# Supplementary Note: Successive residue changes in an 88-residue minibinder against an NtrC family response regulator

The target was a DNA-binding NtrC family response regulator from Hyphomicrobiales; the sequence shown may be one domain of it.

Target sequence: MAPFRVLILEDDAILALDLATIVCCWTDADVTSCRSVAQARRALSGGFDFALLDVDVQDGKSYEFARSLKDRSLPFAFVSGSDADDAPDELRDAAFISKPYDQRAIERLVAANAGARRHP

Starting binder sequence: QKYSFMELFEEFIEILNREEDDFDEEDFMKFLKIMLRLLRRHRGTLTPEQRERFEEVAEDFDDRFTERFAKNGDDVEDLFKELIRLLQ

Every structure, contact and binding outcome below was computed from a modelled interface, and none was measured.

Trial 1. The change was R37M, made to the starting design, the first incumbent. The R37M variant was predicted to show poorer binding, and the incumbent stayed. R37, on the binder's helix 2, had formed a salt bridge with target D18, hydrogen bonds to T21 and Q103, and contacts with T21, I22 and C25. The model did not place M37 reliably, so its own contacts are unknown. Methionine carries no charge, so it could not have replaced the salt bridge, which probably accounts for part of the loss.

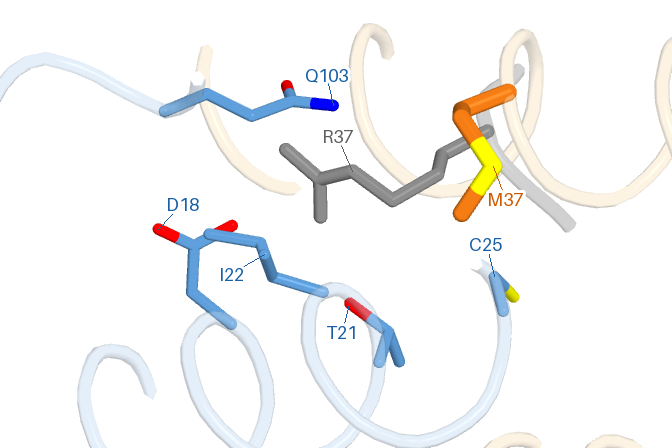
Close-up of R37M laid onto the earlier design's pose, with the old side chain gray, the new one orange, and target residues D18, T21, I22, C25 and Q103 blue. The close-ups each come from a single predicted structure, whose polar contacts are dashed; the text counts only contacts that most of the models share.

Trial 2. Two changes were made together, E11D on helix 1 and R37I on helix 2. With both in place, the binder was predicted to bind the target worse, and the incumbent was kept. E11 had rested against target L17, while R37 had made the charged and polar contacts described in trial 1. Neither new side chain was positioned with confidence. Isoleucine, like methionine, cannot pair with the charge of D18, a likely contributor, but the share owed to E11D cannot be separated.

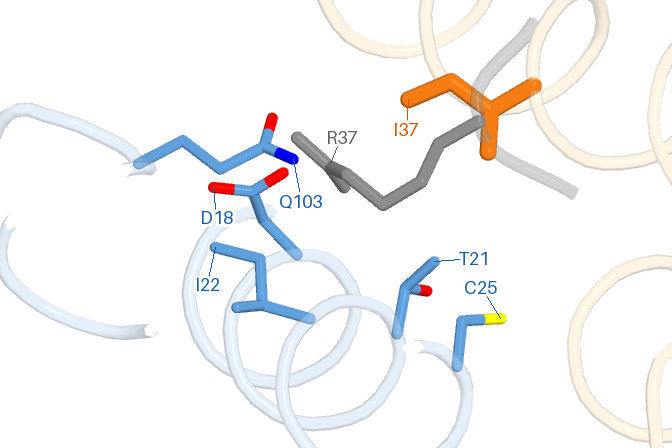
Close-up of R37I, with target residues D18, T21, I22, C25 and Q103.

Trial 3. D27R and L38R, both on helix 2, were introduced together. Relative to the incumbent, the pair made the binder a poorer predicted binder of the target, and neither change was carried forward. D27 had touched target I14, and L38 had touched T21. The model left both arginines without a dependable position. Swapping leucine for a long, charged side chain may have cost nonpolar contact at position 38, but the trial does not show which change did the harm.

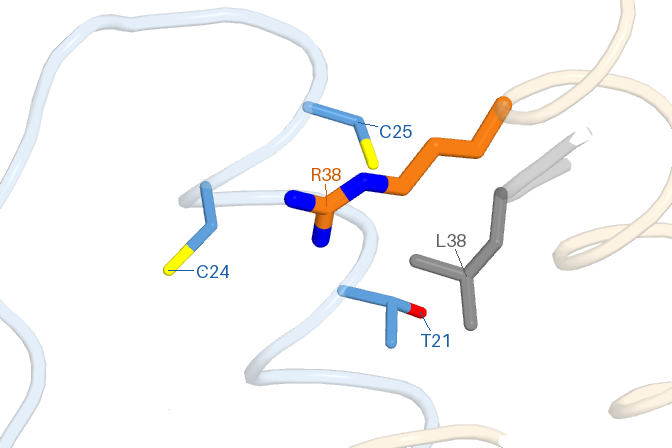
Close-up of L38R laid onto the earlier design's pose, with target residues T21, C24 and C25.

Trial 4. Y3R, in the loop before helix 1, was combined with R41K on helix 2. From what the model says, the pair likely enhanced binding, and the double variant became the incumbent. Y3 had lain against target A20 and V31; R3 made only marginal contact with A20, D30, V31 and S33. K41 kept what R41 had, a side-chain hydrogen bond to the backbone of C25 and contact with that residue. Nearby, binder K2 now formed a salt bridge with D28. Less bulk at position 3 does not explain this, since arginine is also large; added positive charge near acidic D30 is one possible reason. The gain belongs to the pair, not to either change alone.

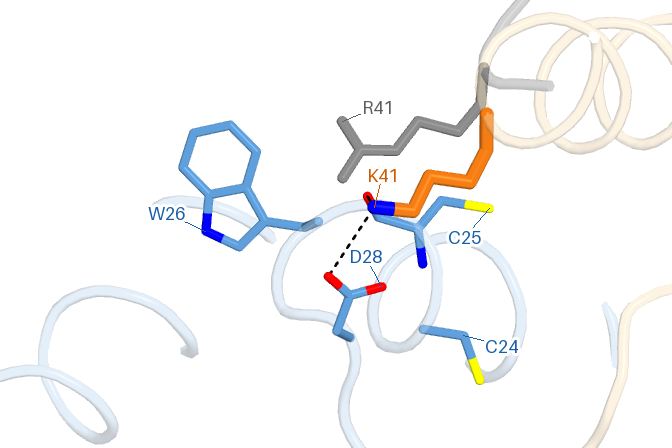
Close-up of R41K, with target residues C24, C25, W26 and D28.

Trial 5. L38Y and K41F, both on helix 2, were made together on the new incumbent. The double variant was predicted to show poorer binding, and it was set aside. L38 had touched target T21, and K41 had held the backbone of C25 through its side chain. Neither aromatic replacement was placed with confidence. Phenylalanine has no polar group with which to restore the lysine's hydrogen bond, a plausible part of the loss, though L38Y may have contributed too.

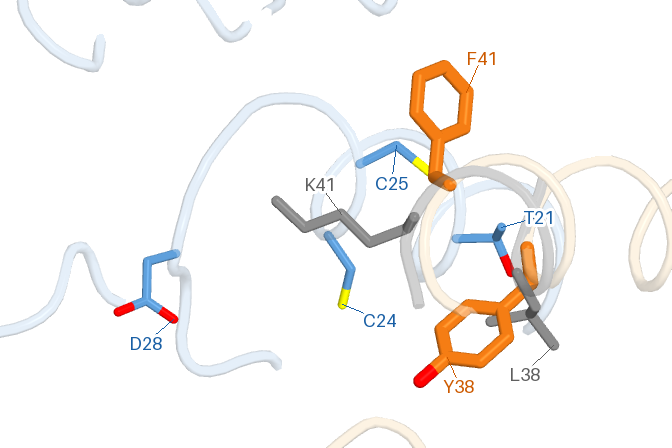
Close-up of K41F and L38Y, with target residues T21, C24, C25 and D28.

Trial 6. The change was S4I, in the loop leading into helix 1. It was predicted to make the binder bind the target much worse, and the incumbent stood. S4 had no lasting contact with the target, and the position of I4 was uncertain. The contacts therefore do not explain the size of the drop. An effect on the binder's own loop is possible, but nothing here tests it.

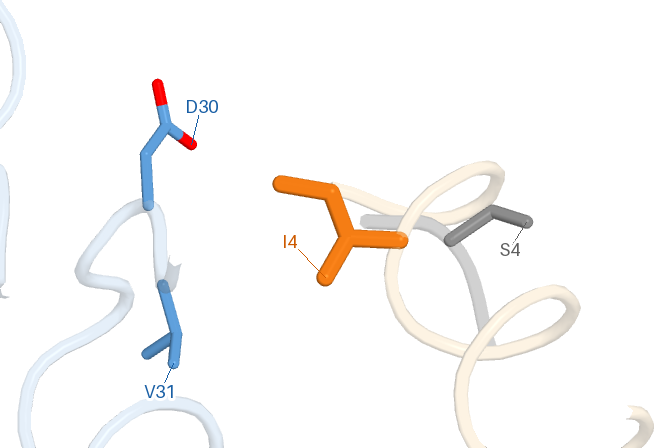
Close-up of S4I, with target residues D30 and V31.

Trial 7. K2L was tried in the loop near the start of the chain. Relative to the incumbent, K2L made the binder a poorer predicted binder of the target, and lysine was retained. K2 had formed a salt bridge with target D28, and its backbone had hydrogen-bonded to D30. L2 lay against V31 instead, and K41 no longer held the backbone of C25. The nonpolar contact gained with V31 apparently did not repay the lost charge pairing.

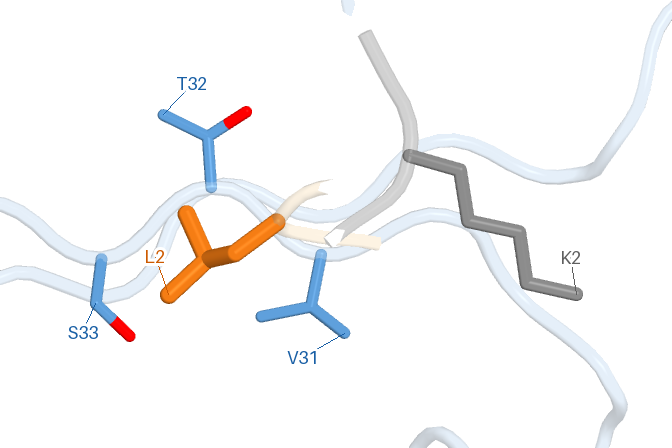
Close-up of K2L, with the old binder laid onto the new pose and target residues V31, T32 and S33.

Trial 8. The change was F31R, on helix 2. From what the model says, F31R likely diminished binding by a wide margin, and the incumbent was unchanged. F31 had rested on target I14, a nonpolar residue. The arginine had no settled position, so any new partner is unknown. A charged side chain is a poor substitute for an aromatic one beside isoleucine, which may underlie the loss.

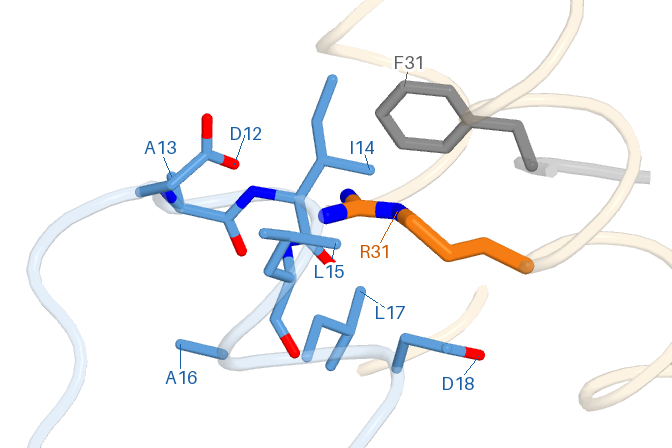
Close-up of F31R laid onto the earlier design's pose, with target residues D12, A13, I14, L15, A16, L17 and D18.

Trial 9. K2L in the first loop was paired with R37Q on helix 2. The double variant was predicted to show much poorer binding, and neither change was kept. K2 had its salt bridge with target D28, and R37 its salt bridge with D18 along with hydrogen bonds to T21 and Q103. Both replacements were left poorly defined by the model. Each removed a positive charge that had faced an aspartate, a likely common cause. K2L alone had already lowered the prediction, so the drop cannot be assigned to R37Q.

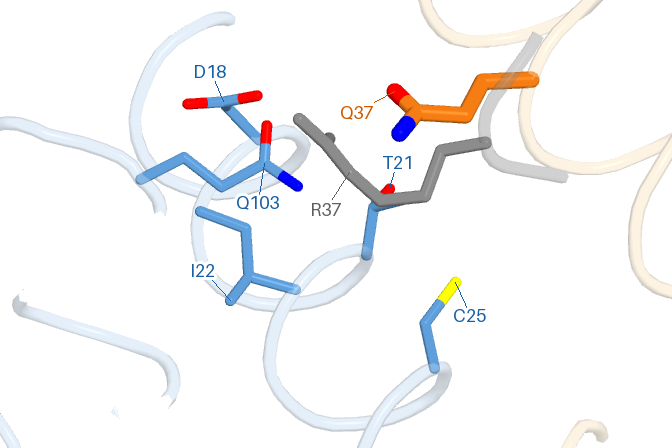
Close-up of R37Q, with target residues D18, T21, I22, C25 and Q103.

Trial 10. F31W replaced one aromatic residue with another on helix 2. The change was predicted to make the binder bind the target much worse, and phenylalanine stayed. F31 had again been in contact with target I14, while W31 could not be placed reliably. Because tryptophan is also aromatic, loss of aromatic character cannot be the reason; its greater size may have suited the site poorly.

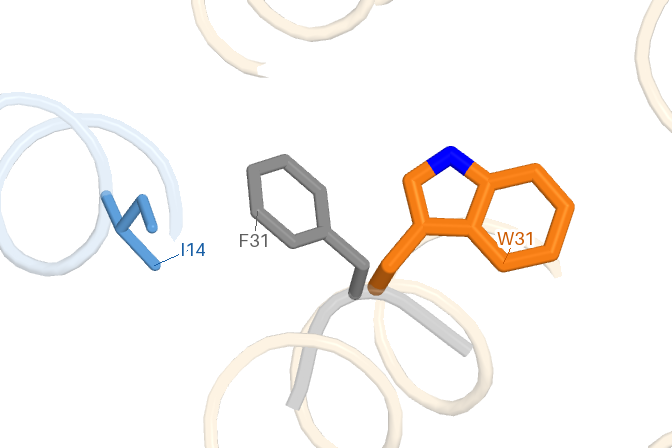
Close-up of F31W, with target residue I14.

Trial 11. The change was K41I, on helix 2. Relative to the incumbent, K41I made the binder a far poorer predicted binder of the target, and it was dropped. K41 had reached the backbone of target C25 with a side-chain hydrogen bond and had also lain against that residue. The placement of I41 was unclear. Isoleucine cannot form that hydrogen bond, which is the simplest explanation available.

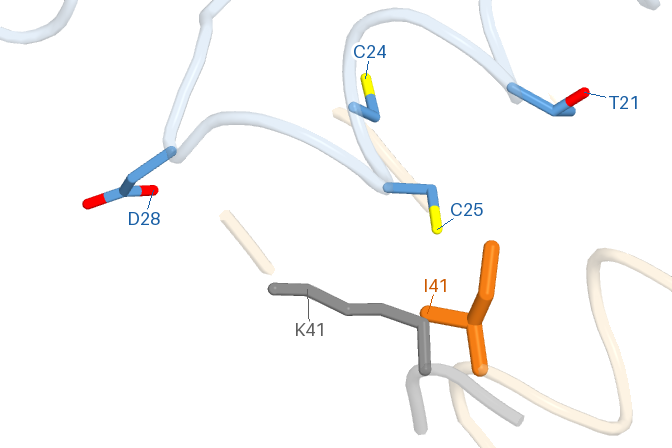
Close-up of K41I, with target residues T21, C24, C25 and D28.

Trial 12. F12H was made on helix 1. From what the model says, F12H likely enhanced binding, and the variant became the incumbent. F12 had touched target L17. H12 kept that contact, added A16 and formed a hydrogen bond to S33. Elsewhere L8 reached V31, I15 reached R35 and L16 reached A13, while R37 lost its contacts with T21, I22 and C25. Histidine can be both a flat ring and a hydrogen-bonding partner, which phenylalanine's side chain cannot, and this probably helped.

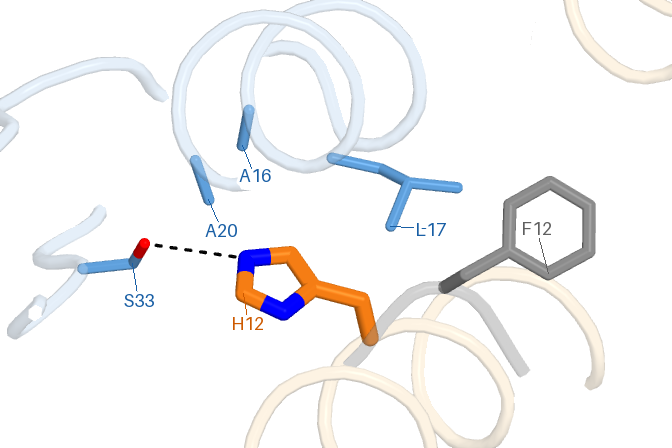
Close-up of F12H, with the old binder laid onto the new pose and target residues A16, L17, A20 and S33.

Trial 13. The change was E7F, on helix 1. The E7F variant was predicted to show much poorer binding, and the incumbent remained. Neither E7 nor F7 had a stable contact with the target. The one recorded difference was a gain, a hydrogen bond from R37 to Q103, so the contacts leave the large drop unexplained.

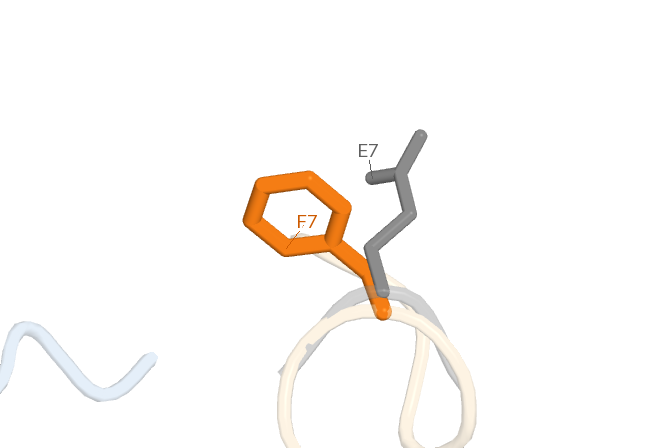
Close-up of E7F, with no target residue close enough to be drawn.

Trial 14. H42F was made on helix 2. The change was predicted to make the binder bind the target far better, and the variant became the incumbent. H42 had lain against target C25, and F42 did the same. The differences appeared beside it, where R37 gained contact with I22 and W26, and L38 gained contact with W26. Phenylalanine is more hydrophobic than histidine, which may suit this patch better, although position 42 itself gained no new partner.

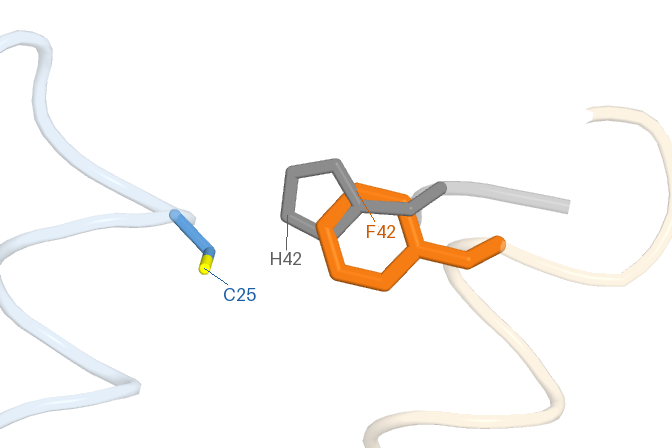
Close-up of H42F, with target residue C25.

Trial 15. The change was Q50D, on helix 3. Relative to the incumbent, Q50D made the binder a far poorer predicted binder of the target, and glutamine was kept. Q50 had no steady contact with the target, and D50 was not confidently positioned. The change added a negative charge, but no contact shows how that would have affected binding.

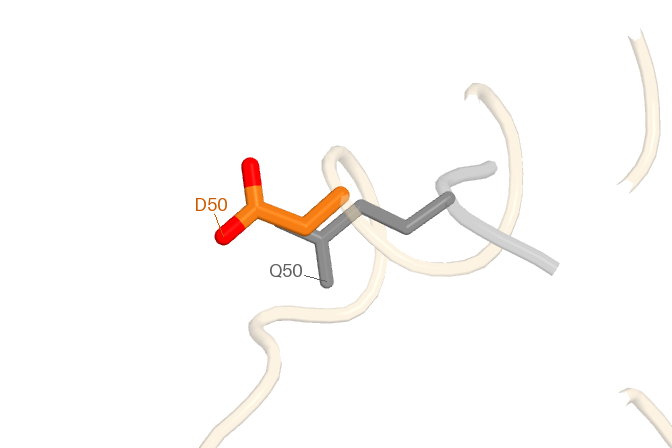
Close-up of Q50D, with no target residue close enough to be drawn.

Trial 16. R37M was tried again, now on the incumbent carrying R3, K41, H12 and F42. From what the model says, R37M likely diminished binding by a wide margin, and arginine stayed. R37 had paired with target D18, hydrogen-bonded to T21 and touched I22 and W26. M37 was placed this time, against T21 and W26, without the salt bridge. K2 and R3 also lost their contacts with D30, and F31 lost L17. Nonpolar contact alone apparently could not stand in for arginine's charge.

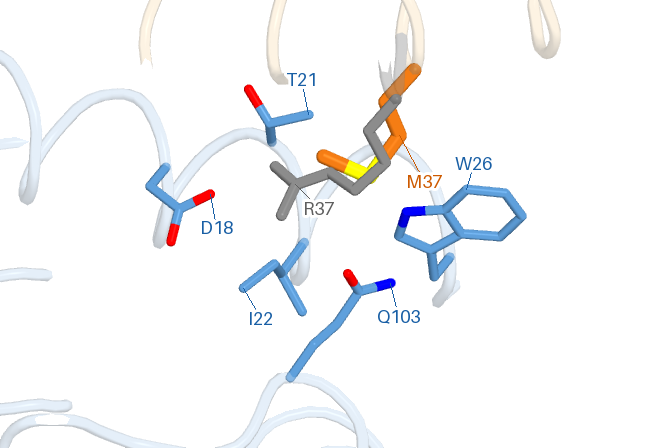
Close-up of R37M, with target residues D18, T21, I22, W26 and Q103.

The best design overall was the trial 14 variant, which combined Y3R, R41K, F12H and H42F and was predicted to bind far better than the starting design.

Final binder sequence: QKRSFMELFEEHIEILNREEDDFDEEDFMKFLKIMLRLLRKFRGTLTPEQRERFEEVAEDFDDRFTERFAKNGDDVEDLFKELIRLLQ

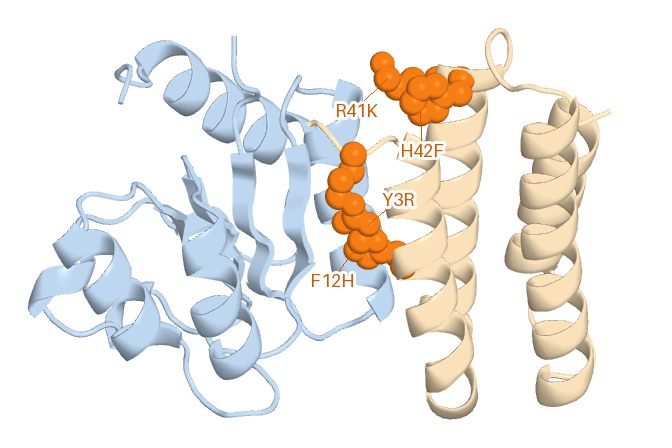
The whole final complex, with the target pale blue, the binder pale orange, and the side chains that differ from the start shown as orange spheres.

What this target wants from a binder, according to these predictions, is positive charge near its aspartates and well-fitted nonpolar side chains between them. The firmest case is position 37, where arginine paired with D18 and methionine failed on two backgrounds; isoleucine and glutamine also fared worse, but alongside other changes. Lysine was favored at position 2, though its contacts moved among D28, D30 and the backbone of C24 as the design evolved. At position 41, a side chain able to hydrogen-bond to the backbone of C25 was favored: lysine served, and isoleucine did not.

Among the nonpolar sites, position 31 favored phenylalanine, near I14 or L17, over both arginine and the larger tryptophan. Position 42 favored phenylalanine against C25, and position 12 favored histidine, which met A16, L17 and A20 while bonding to S33. Leucine at position 38, touching T21 and W26, looks worth keeping, but its replacements were tested only in pairs. The benefit of arginine at position 3 is likewise tied to R41K.

The predictions advise against trading the charged residues at positions 2, 37 and 41 for nonpolar ones. They also advise caution away from the interface: S4I, E7F and Q50D were all predicted to be costly, although the original residues had no steady contact with the target.